# Shaping a nanobody against a Yersinia YqcC-like protein

A helical arginine is the only positively charged residue in a site otherwise made largely of aromatic rings, aliphatic side chains and prolines. The site belongs to our target, a YqcC-like domain-containing protein from the Yersinia pseudotuberculosis complex.

Target sequence: MKVPVSGNFWVESIIMSTENKVRQSLQDIEFAMRETDLWQTVPPEAEAFESNEPFSIDTMAAEQWLQWVFLPRMYALLELNGPFPTRFAITPYFEEALSGDGRPDYSALLAQLRCLDDLLNKESE

Starting nanobody (VHH): QLQLVESGGGLVQAGGSMRLSCAASRNVNNYVVGWHRQAPGKQRELVAKILDDVTKYADSVKGRFTISRDNTKNTVYLQMNSLKVEDTAVYYCAAYLYPRGRYYWGQGTQVTVSS

This is the structural model for those sequences.
Amino acid sequence: MKVPVSGNFWVESIIMSTENKVRQSLQDIEFAMRETDLWQTVPPEAEAFESNEPFSIDTMAAEQWLQWVFLPRMYALLELNGPFPTRFAITPYFEEALSGDGRPDYSALLAQLRCLDDLLNKESE
Amino acid sequence: QLQLVESGGGLVQAGGSMRLSCAASRNVNNYVVGWHRQAPGKQRELVAKILDDVTKYADSVKGRFTISRDNTKNTVYLQMNSLKVEDTAVYYCAAYLYPRGRYYWGQGTQVTVSS
Repeated sequence: MKVPVSGNFWVESIIMSTENKVRQSLQDIEFAMRETDLWQTVPPEAEAFESNEPFSIDTMAAEQWLQWVFLPRMYALLELNGPFPTRFAITPYFEEALSGDGRPDYSALLAQLRCLDDLLNKESE
Repeated sequence: QLQLVESGGGLVQAGGSMRLSCAASRNVNNYVVGWHRQAPGKQRELVAKILDDVTKYADSVKGRFTISRDNTKNTVYLQMNSLKVEDTAVYYCAAYLYPRGRYYWGQGTQVTVSS
């Protein structure tokens, strides 16, 4: 096969692959949350969004912060073509927050969160 | 409810500068905050928006306008330089939670650029 004539396919693929990888990772997180009944249909009260604490730990459960703060922020950053968060690994928080006797197995969700952490840390280098 | 109050509008000569402020009644750090404008007889259009330090501008204002925010004051600013007569409009502050959040709007502030 001859070299493509209409530009650098590899360069364009790398750029779109990065943004597409992030978008896919966010969708996979949403899917995993739905599969474990963590996804809510009614948003928190407006006051819950006024937290200045990390992970809104004073106003939201971890899964609420993920759904109503983190995912929306990430989708907005994709639309804005802006830099993604760095040094803000979220998986350890969720490993702690989702642990406990009698709770469902969240290993699929945690794997998707680790995938996103790895992706973002690679891009921030 | 979240309330947004614009200030800083008025009359300015073409080529001049003006700074608009949008004061929020509550913490808006998690909101996309932006400025829209509506000229007489036209539809409201996006001017600029900001989330964290990430910004987006309409093509018509790129290089002339700068959006910024002060998280300690719950305030978002629009610095408008090299103003043109076509920048004349009512400027509205807006805030929303992406992607499904309701928009909250201020009352607007008039900017009039005279030749």

Every structure and outcome here is a computed prediction, and none rests on a binding measurement. Numbering runs sequentially along each chain and follows no antibody scheme. Each mutant carries swaps in the working design, the best binder so far. The starting nanobody has no reliable placement on the target.

## 1. K49->M, V54->P, Y98->V

This mutant is expected to be a weaker binder than the start. It removes a charge and adds a proline in CDR2, and drops an aromatic ring from CDR3. Neither design docks convincingly, so contacts cannot explain the difference.

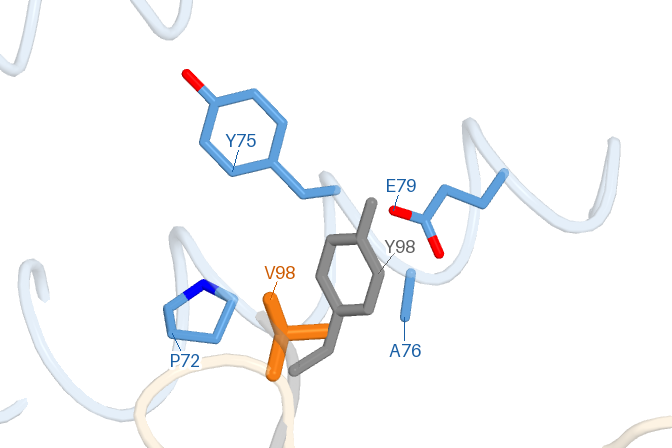
Binder swap Y98->V, with the old side chain gray, the new one orange, and target residues P72, Y75, A76 and E79 blue. Throughout, dashed lines are the polar contacts of just the one model drawn; the text counts only contacts that most of the models share.

## 2. Y31->D, D52->E

The pair is computed to be unfavorable. It adds an acid to CDR1 and lengthens one in CDR2, again without a dependable interface to interpret. The start remains the working design.

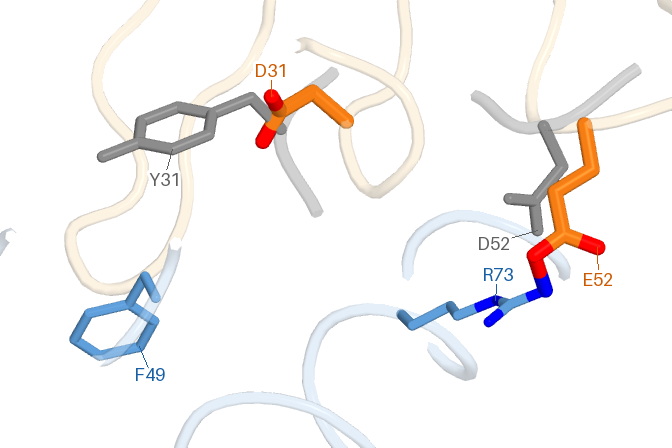
Binder swaps D52->E and Y31->D with target F49 and R73.

## 3. D52->L, P99->A

Together these swaps are predicted to be very helpful, and both are carried forward. The nanobody now takes a definite position, with L52 of CDR2 against target R73 and A99 of CDR3 against target F49 and W68.

Leucine can lie along an arginine's hydrocarbon stem, while alanine fits close to aromatic rings and frees the backbone from proline's constraint. Either change, or both, could explain the gain.

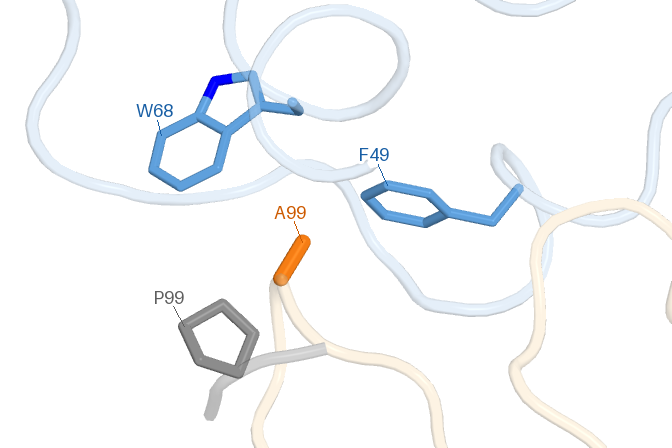
Binder swap P99->A with target F49 and W68, the old binder overlaid on the new pose.

## 4. L51->V

This swap is predicted to be harmless but brings no gain, so it is not adopted. The shorter CDR2 side chain leaves target R73 for A76 and L80, while binder N30 picks up target V69. One nonpolar contact seems to stand in for another.

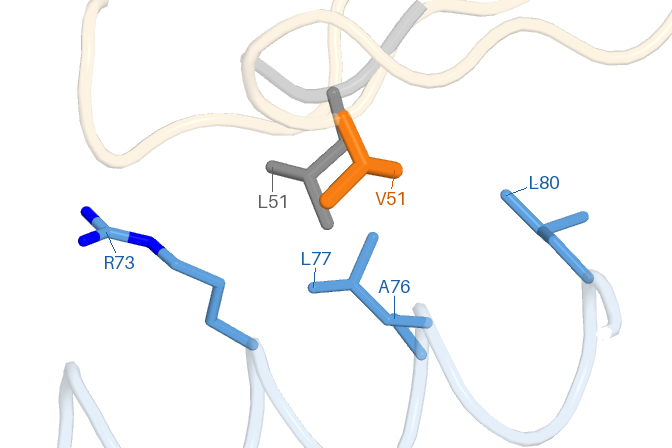
Binder swap L51->V with target R73, A76, L77 and L80.

## 5. R100->Y

A weaker binder is expected from this CDR3 swap, and arginine stays. Binder R100 rests against target P43, E45, A46 and F49 and hydrogen-bonds to the P44 backbone. Tyrosine keeps most of this and adds a bond to the A46 backbone, but loses E45. In this design, a positive charge near that glutamate may be worth more than the added bond.

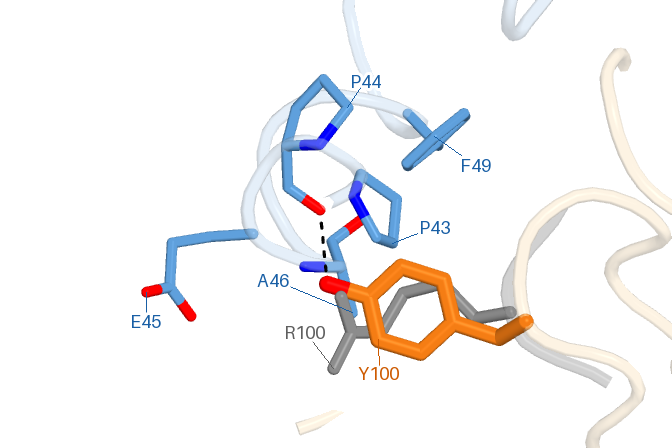
Binder swap R100->Y with target P43, P44, E45, A46 and F49.

## 6. V54->I, L97->D

This pair is computed to be highly unfavorable. In the working design, binder V54 meets target L77, L80, G82 and P83, and binder L97 touches target F49. The mutant has no trustworthy pose. Burying an acid against phenylalanine is a plausible cost, although the larger isoleucine may also contribute.

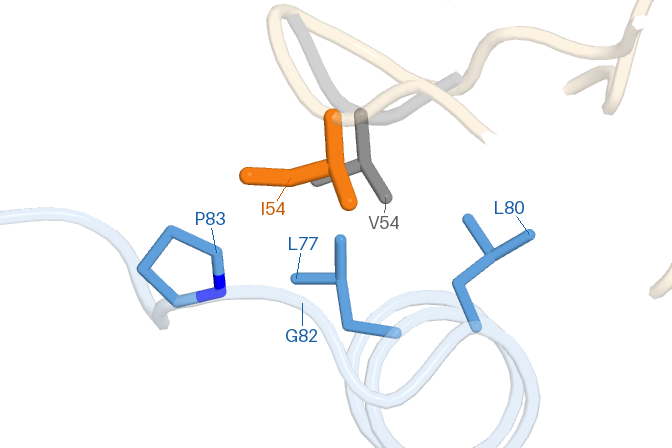
Binder swap V54->I with target L77, L80, G82 and P83.

## 7. N30->P, L97->G, Y104->L

These swaps are predicted to be very harmful, and the docking becomes uncertain. Beforehand, binder N30 hydrogen-bonds to target R73 and the F49 backbone, binder L97 leans on target F49, and binder Y104 only grazes target A46. Proline cannot donate hydrogen bonds and glycine has no side chain to pack, so several supports may fail together.

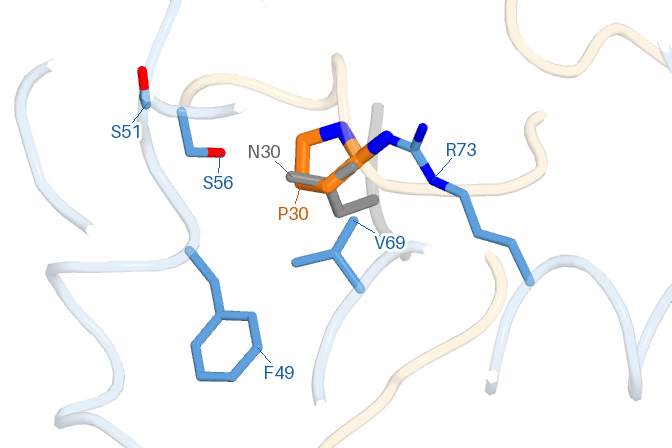
Binder swap N30->P with target F49, S51, S56, V69 and R73.

## 8. N30->A, L52->D, V54->Y

The mutant is expected to be a much weaker binder. It removes the hydrogen-bonding amide of binder N30, replaces the leucine lying on target R73, and brings a bulky ring to the position facing target L77 and P83. No reliable complex remains to separate these effects.

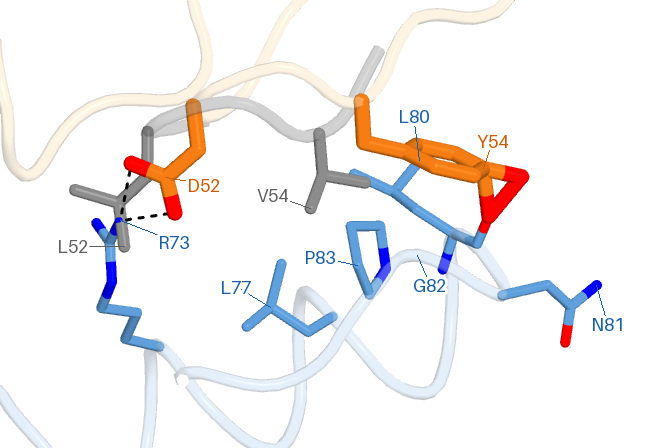
Binder swaps V54->Y and L52->D with target R73, L77, L80 and P83.

## 9. L52->K, R100->T

The combination is computed to be unfavorable. Binder K52 still touches target R73, but sets one positive charge beside another. Binder T100 reaches only target P43, giving up E45, A46, F49 and the P44 backbone bond.

Elsewhere, binder Y98 gains a hydrogen bond to target E79 and binder A99 meets target P72, while binder Y31 loses its packing with target E50. Repulsion and lost coverage probably outweigh the gains.

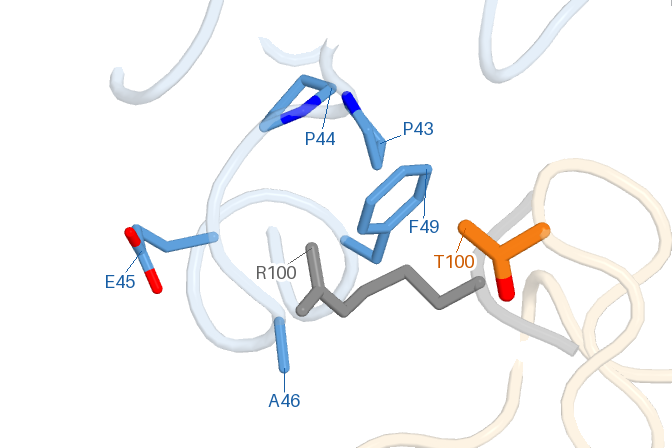
Binder swap R100->T with target P43, P44, E45, A46 and F49.

## 10. N29->L

This swap is predicted to be harmless, with no advantage, and the working design is unchanged. Neither residue makes a lasting contact with the target, which likely explains the tolerance. A new hydrogen bond from binder N27 to the target S51 backbone makes no evident difference.

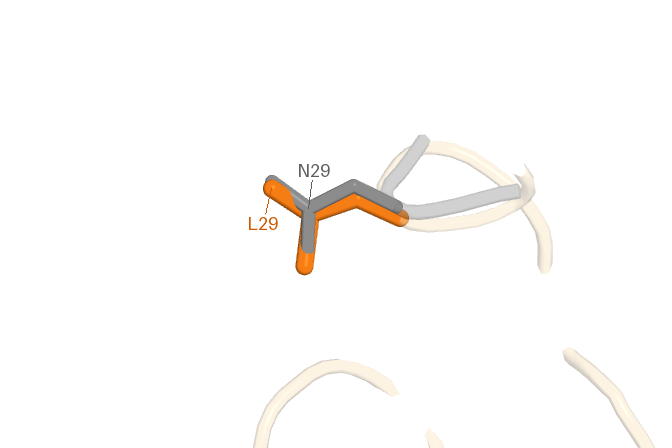
Binder swap N29->L, with no target residue near enough to draw.

## 11. V54->Y

On its own, this swap is predicted to be harmful. Tyrosine keeps contact with target L77, G82 and P83 and hydrogen-bonds to the P83 backbone, but loses L80. This largely nonpolar patch appears to suit a compact valine better than a long, polar-tipped ring.

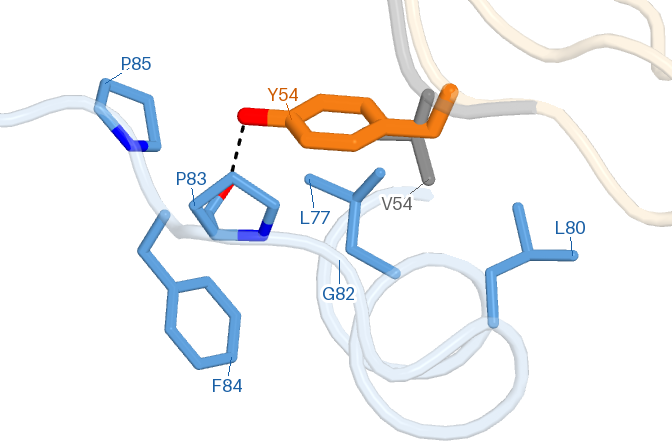
Binder swap V54->Y with target L77, L80, G82, P83, F84 and P85.

## 12. N27->L, Y31->F, A99->V

A far weaker binder is expected here, and its placement is unresolved. The swaps remove the amide through which binder N27 bonds to target N52, and the hydroxyl of binder Y31, a hydrogen-bond partner of target E50. They also add bulk against target F49 and W68. Lost polar contacts, crowding or both could be responsible.

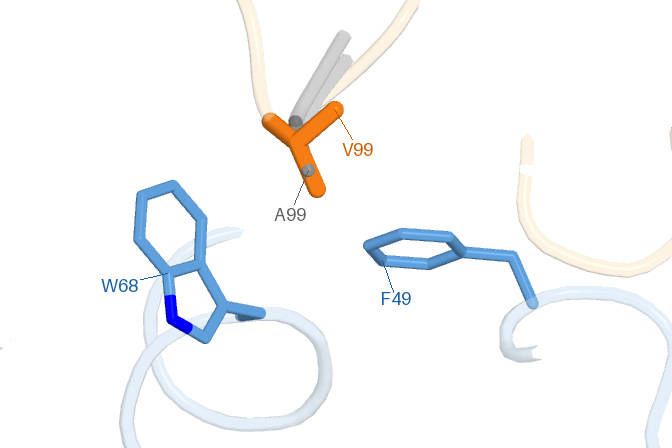
Binder swap A99->V with target F49 and W68.

## 13. V32->D, L51->V, R100->Y

This mutant is computed to be highly favorable and becomes the working design. Binder V32 has no steady partner, whereas D32 forms a salt bridge with target R73. Binder V51 touches target R73 and now L77, and binder Y100 again trades target E45 for a bond to the A46 backbone.

CDR1 also resettles. Binder N27 and Y31 let go of target E50, binder N27 and N30 pack against target S51 and F49 respectively, and the binder N29 backbone bonds to target R73.

Singly, L51->V is neutral and R100->Y harmful, which suggests that the salt bridge matters. However, V32->D is never tested alone, so the gain belongs to the combination.

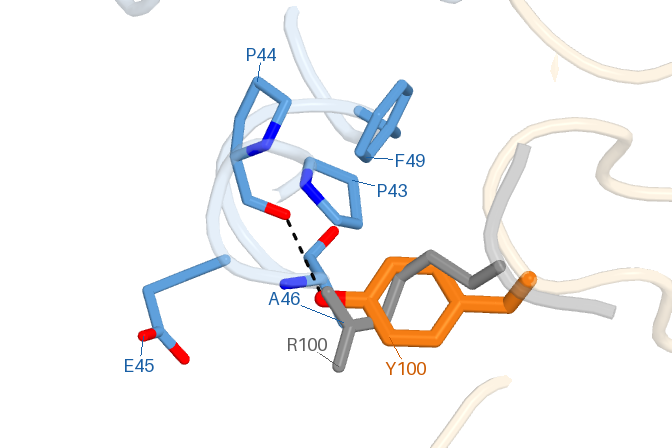
Binder swap R100->Y with target P43, P44, E45, A46 and F49.

## 14. R26->Y

The swap is computed to be neutral and is not kept. Tyrosine still lies against target E50 but cannot form arginine's salt bridge. Packing also lapses between binder N27 and target S51, and between binder Y31 and target F49. This salt bridge appears dispensable, perhaps because water competes for its charges.

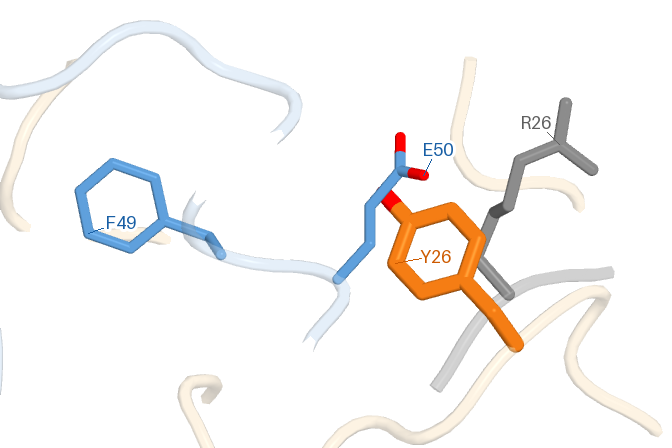
Binder swap R26->Y with target F49 and E50.

## 15. N29->T, N30->D, D32->W

These CDR1 swaps are predicted to be very harmful, leaving no credible pose. Tryptophan removes the acid paired with target R73 and adds considerable bulk. Aspartate lacks the donor group of binder N30, which hydrogen-bonds to target S56 and the F49 backbone. Binder N29 holds target R73 through its backbone, which threonine could in principle also do, but the individual costs are unknown.

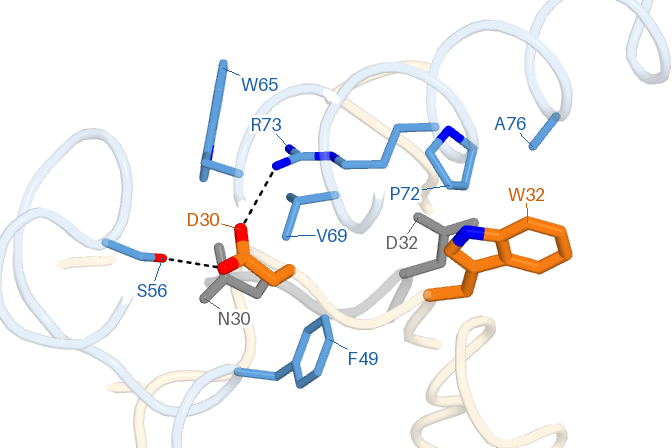
Binder swaps N30->D and D32->W with target F49, S56, W65, V69 and R73.

## 16. N27->S, Y31->D, A99->V

This mutant is expected to be a much weaker binder, although it still docks. Binder S27 trades packing against target S51 and N52 for contact with E50 and hydrogen bonds to N52 and the E50 backbone. Binder D31 keeps its backbone bond to target R73 but loses F49, and binder V99 keeps target F49 while exchanging W68 for A46.

Binder N30 and L97 also stop packing against target F49, and binder L52 leaves target P85. The new hydrogen bonds apparently cannot repay so much lost nonpolar contact.

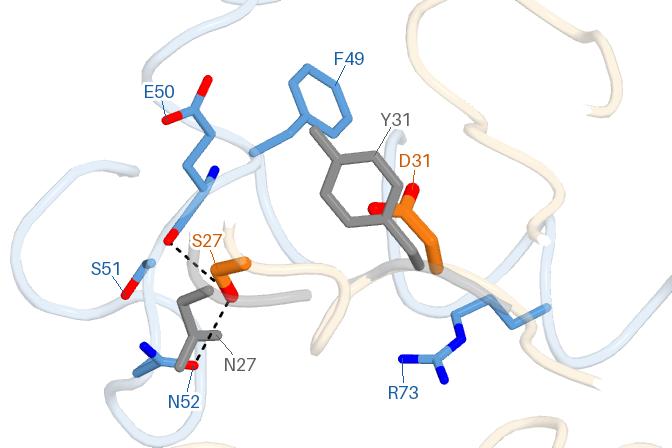
Binder swaps N27->S and Y31->D with target F49, E50, S51, N52 and R73.

## 17. K56->I

This CDR2 swap is predicted to be helpful and is kept. Lysine touches target L80 and hydrogen-bonds to the L80 and G82 backbones, while isoleucine retains only the packing. A branched hydrocarbon likely suits the leucine better, and avoids the cost of stripping water from a charged group.

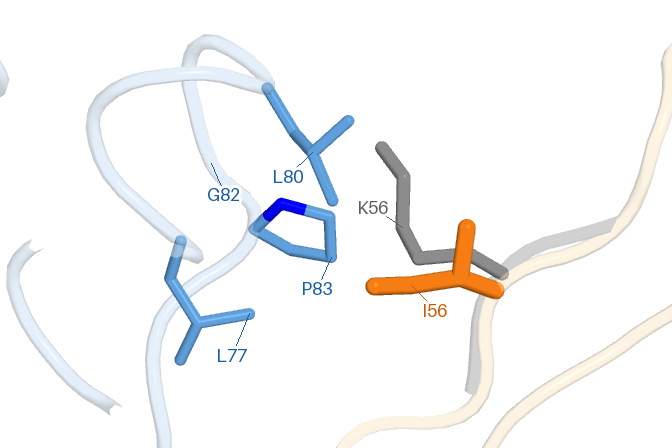
Binder swap K56->I with target L77, L80, G82 and P83.

## What this target wants from a binder

The best design overall comes from mutant 17 and is expected to be a far stronger binder than the start. It carries V32->D, L51->V, D52->L, K56->I, P99->A and R100->Y. Its interface is confidently modelled, although binder framework residue R69 sits near the like charge of target R73.

Final sequence: QLQLVESGGGLVQAGGSMRLSCAASRNVNNYDVGWHRQAPGKQRELVAKIVLDVTIYADSVKGRFTISRDNTKNTVYLQMNSLKVEDTAVYYCAAYLYAYGRYYWGQGTQVTVSS

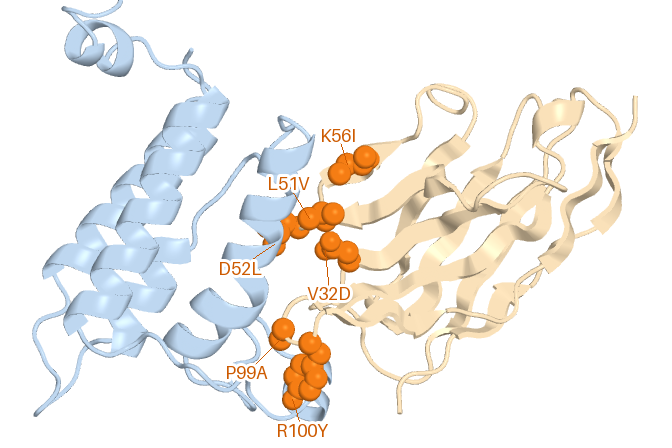
The whole final complex, with the target pale blue, the binder pale orange and side chains that differ from the start as orange spheres.

The predictions favor surrounding target R73 with an acid at binder position 32, backbone hydrogen bonds from positions 29 and 31, and packing from binder V51, L52 and Y98. In CDR2 they favor aliphatic side chains at 51, 52, 54 and 56, which together cover target F70, M74, L77, L80 and P83 to P85.

Around target F49, they favor keeping the binder's amide at 30, tyrosine at 31, leucine at 97 and a small alanine at 99, which also reaches target W68. Most of these preferences are inferred from combined swaps. Binder position 100 appears to need a long side chain that spans target P43 to A46 and bonds to the backbone, with tyrosine favored only alongside binder D32 and V51.

The predictions argue against a bulky ring at binder position 54. They also disfavor combinations that put a charge at 52, put acids at 30, 31 or 97 near target F49, or remove the acid at 32. An added hydrogen bond seldom appears to repay lost packing on this surface.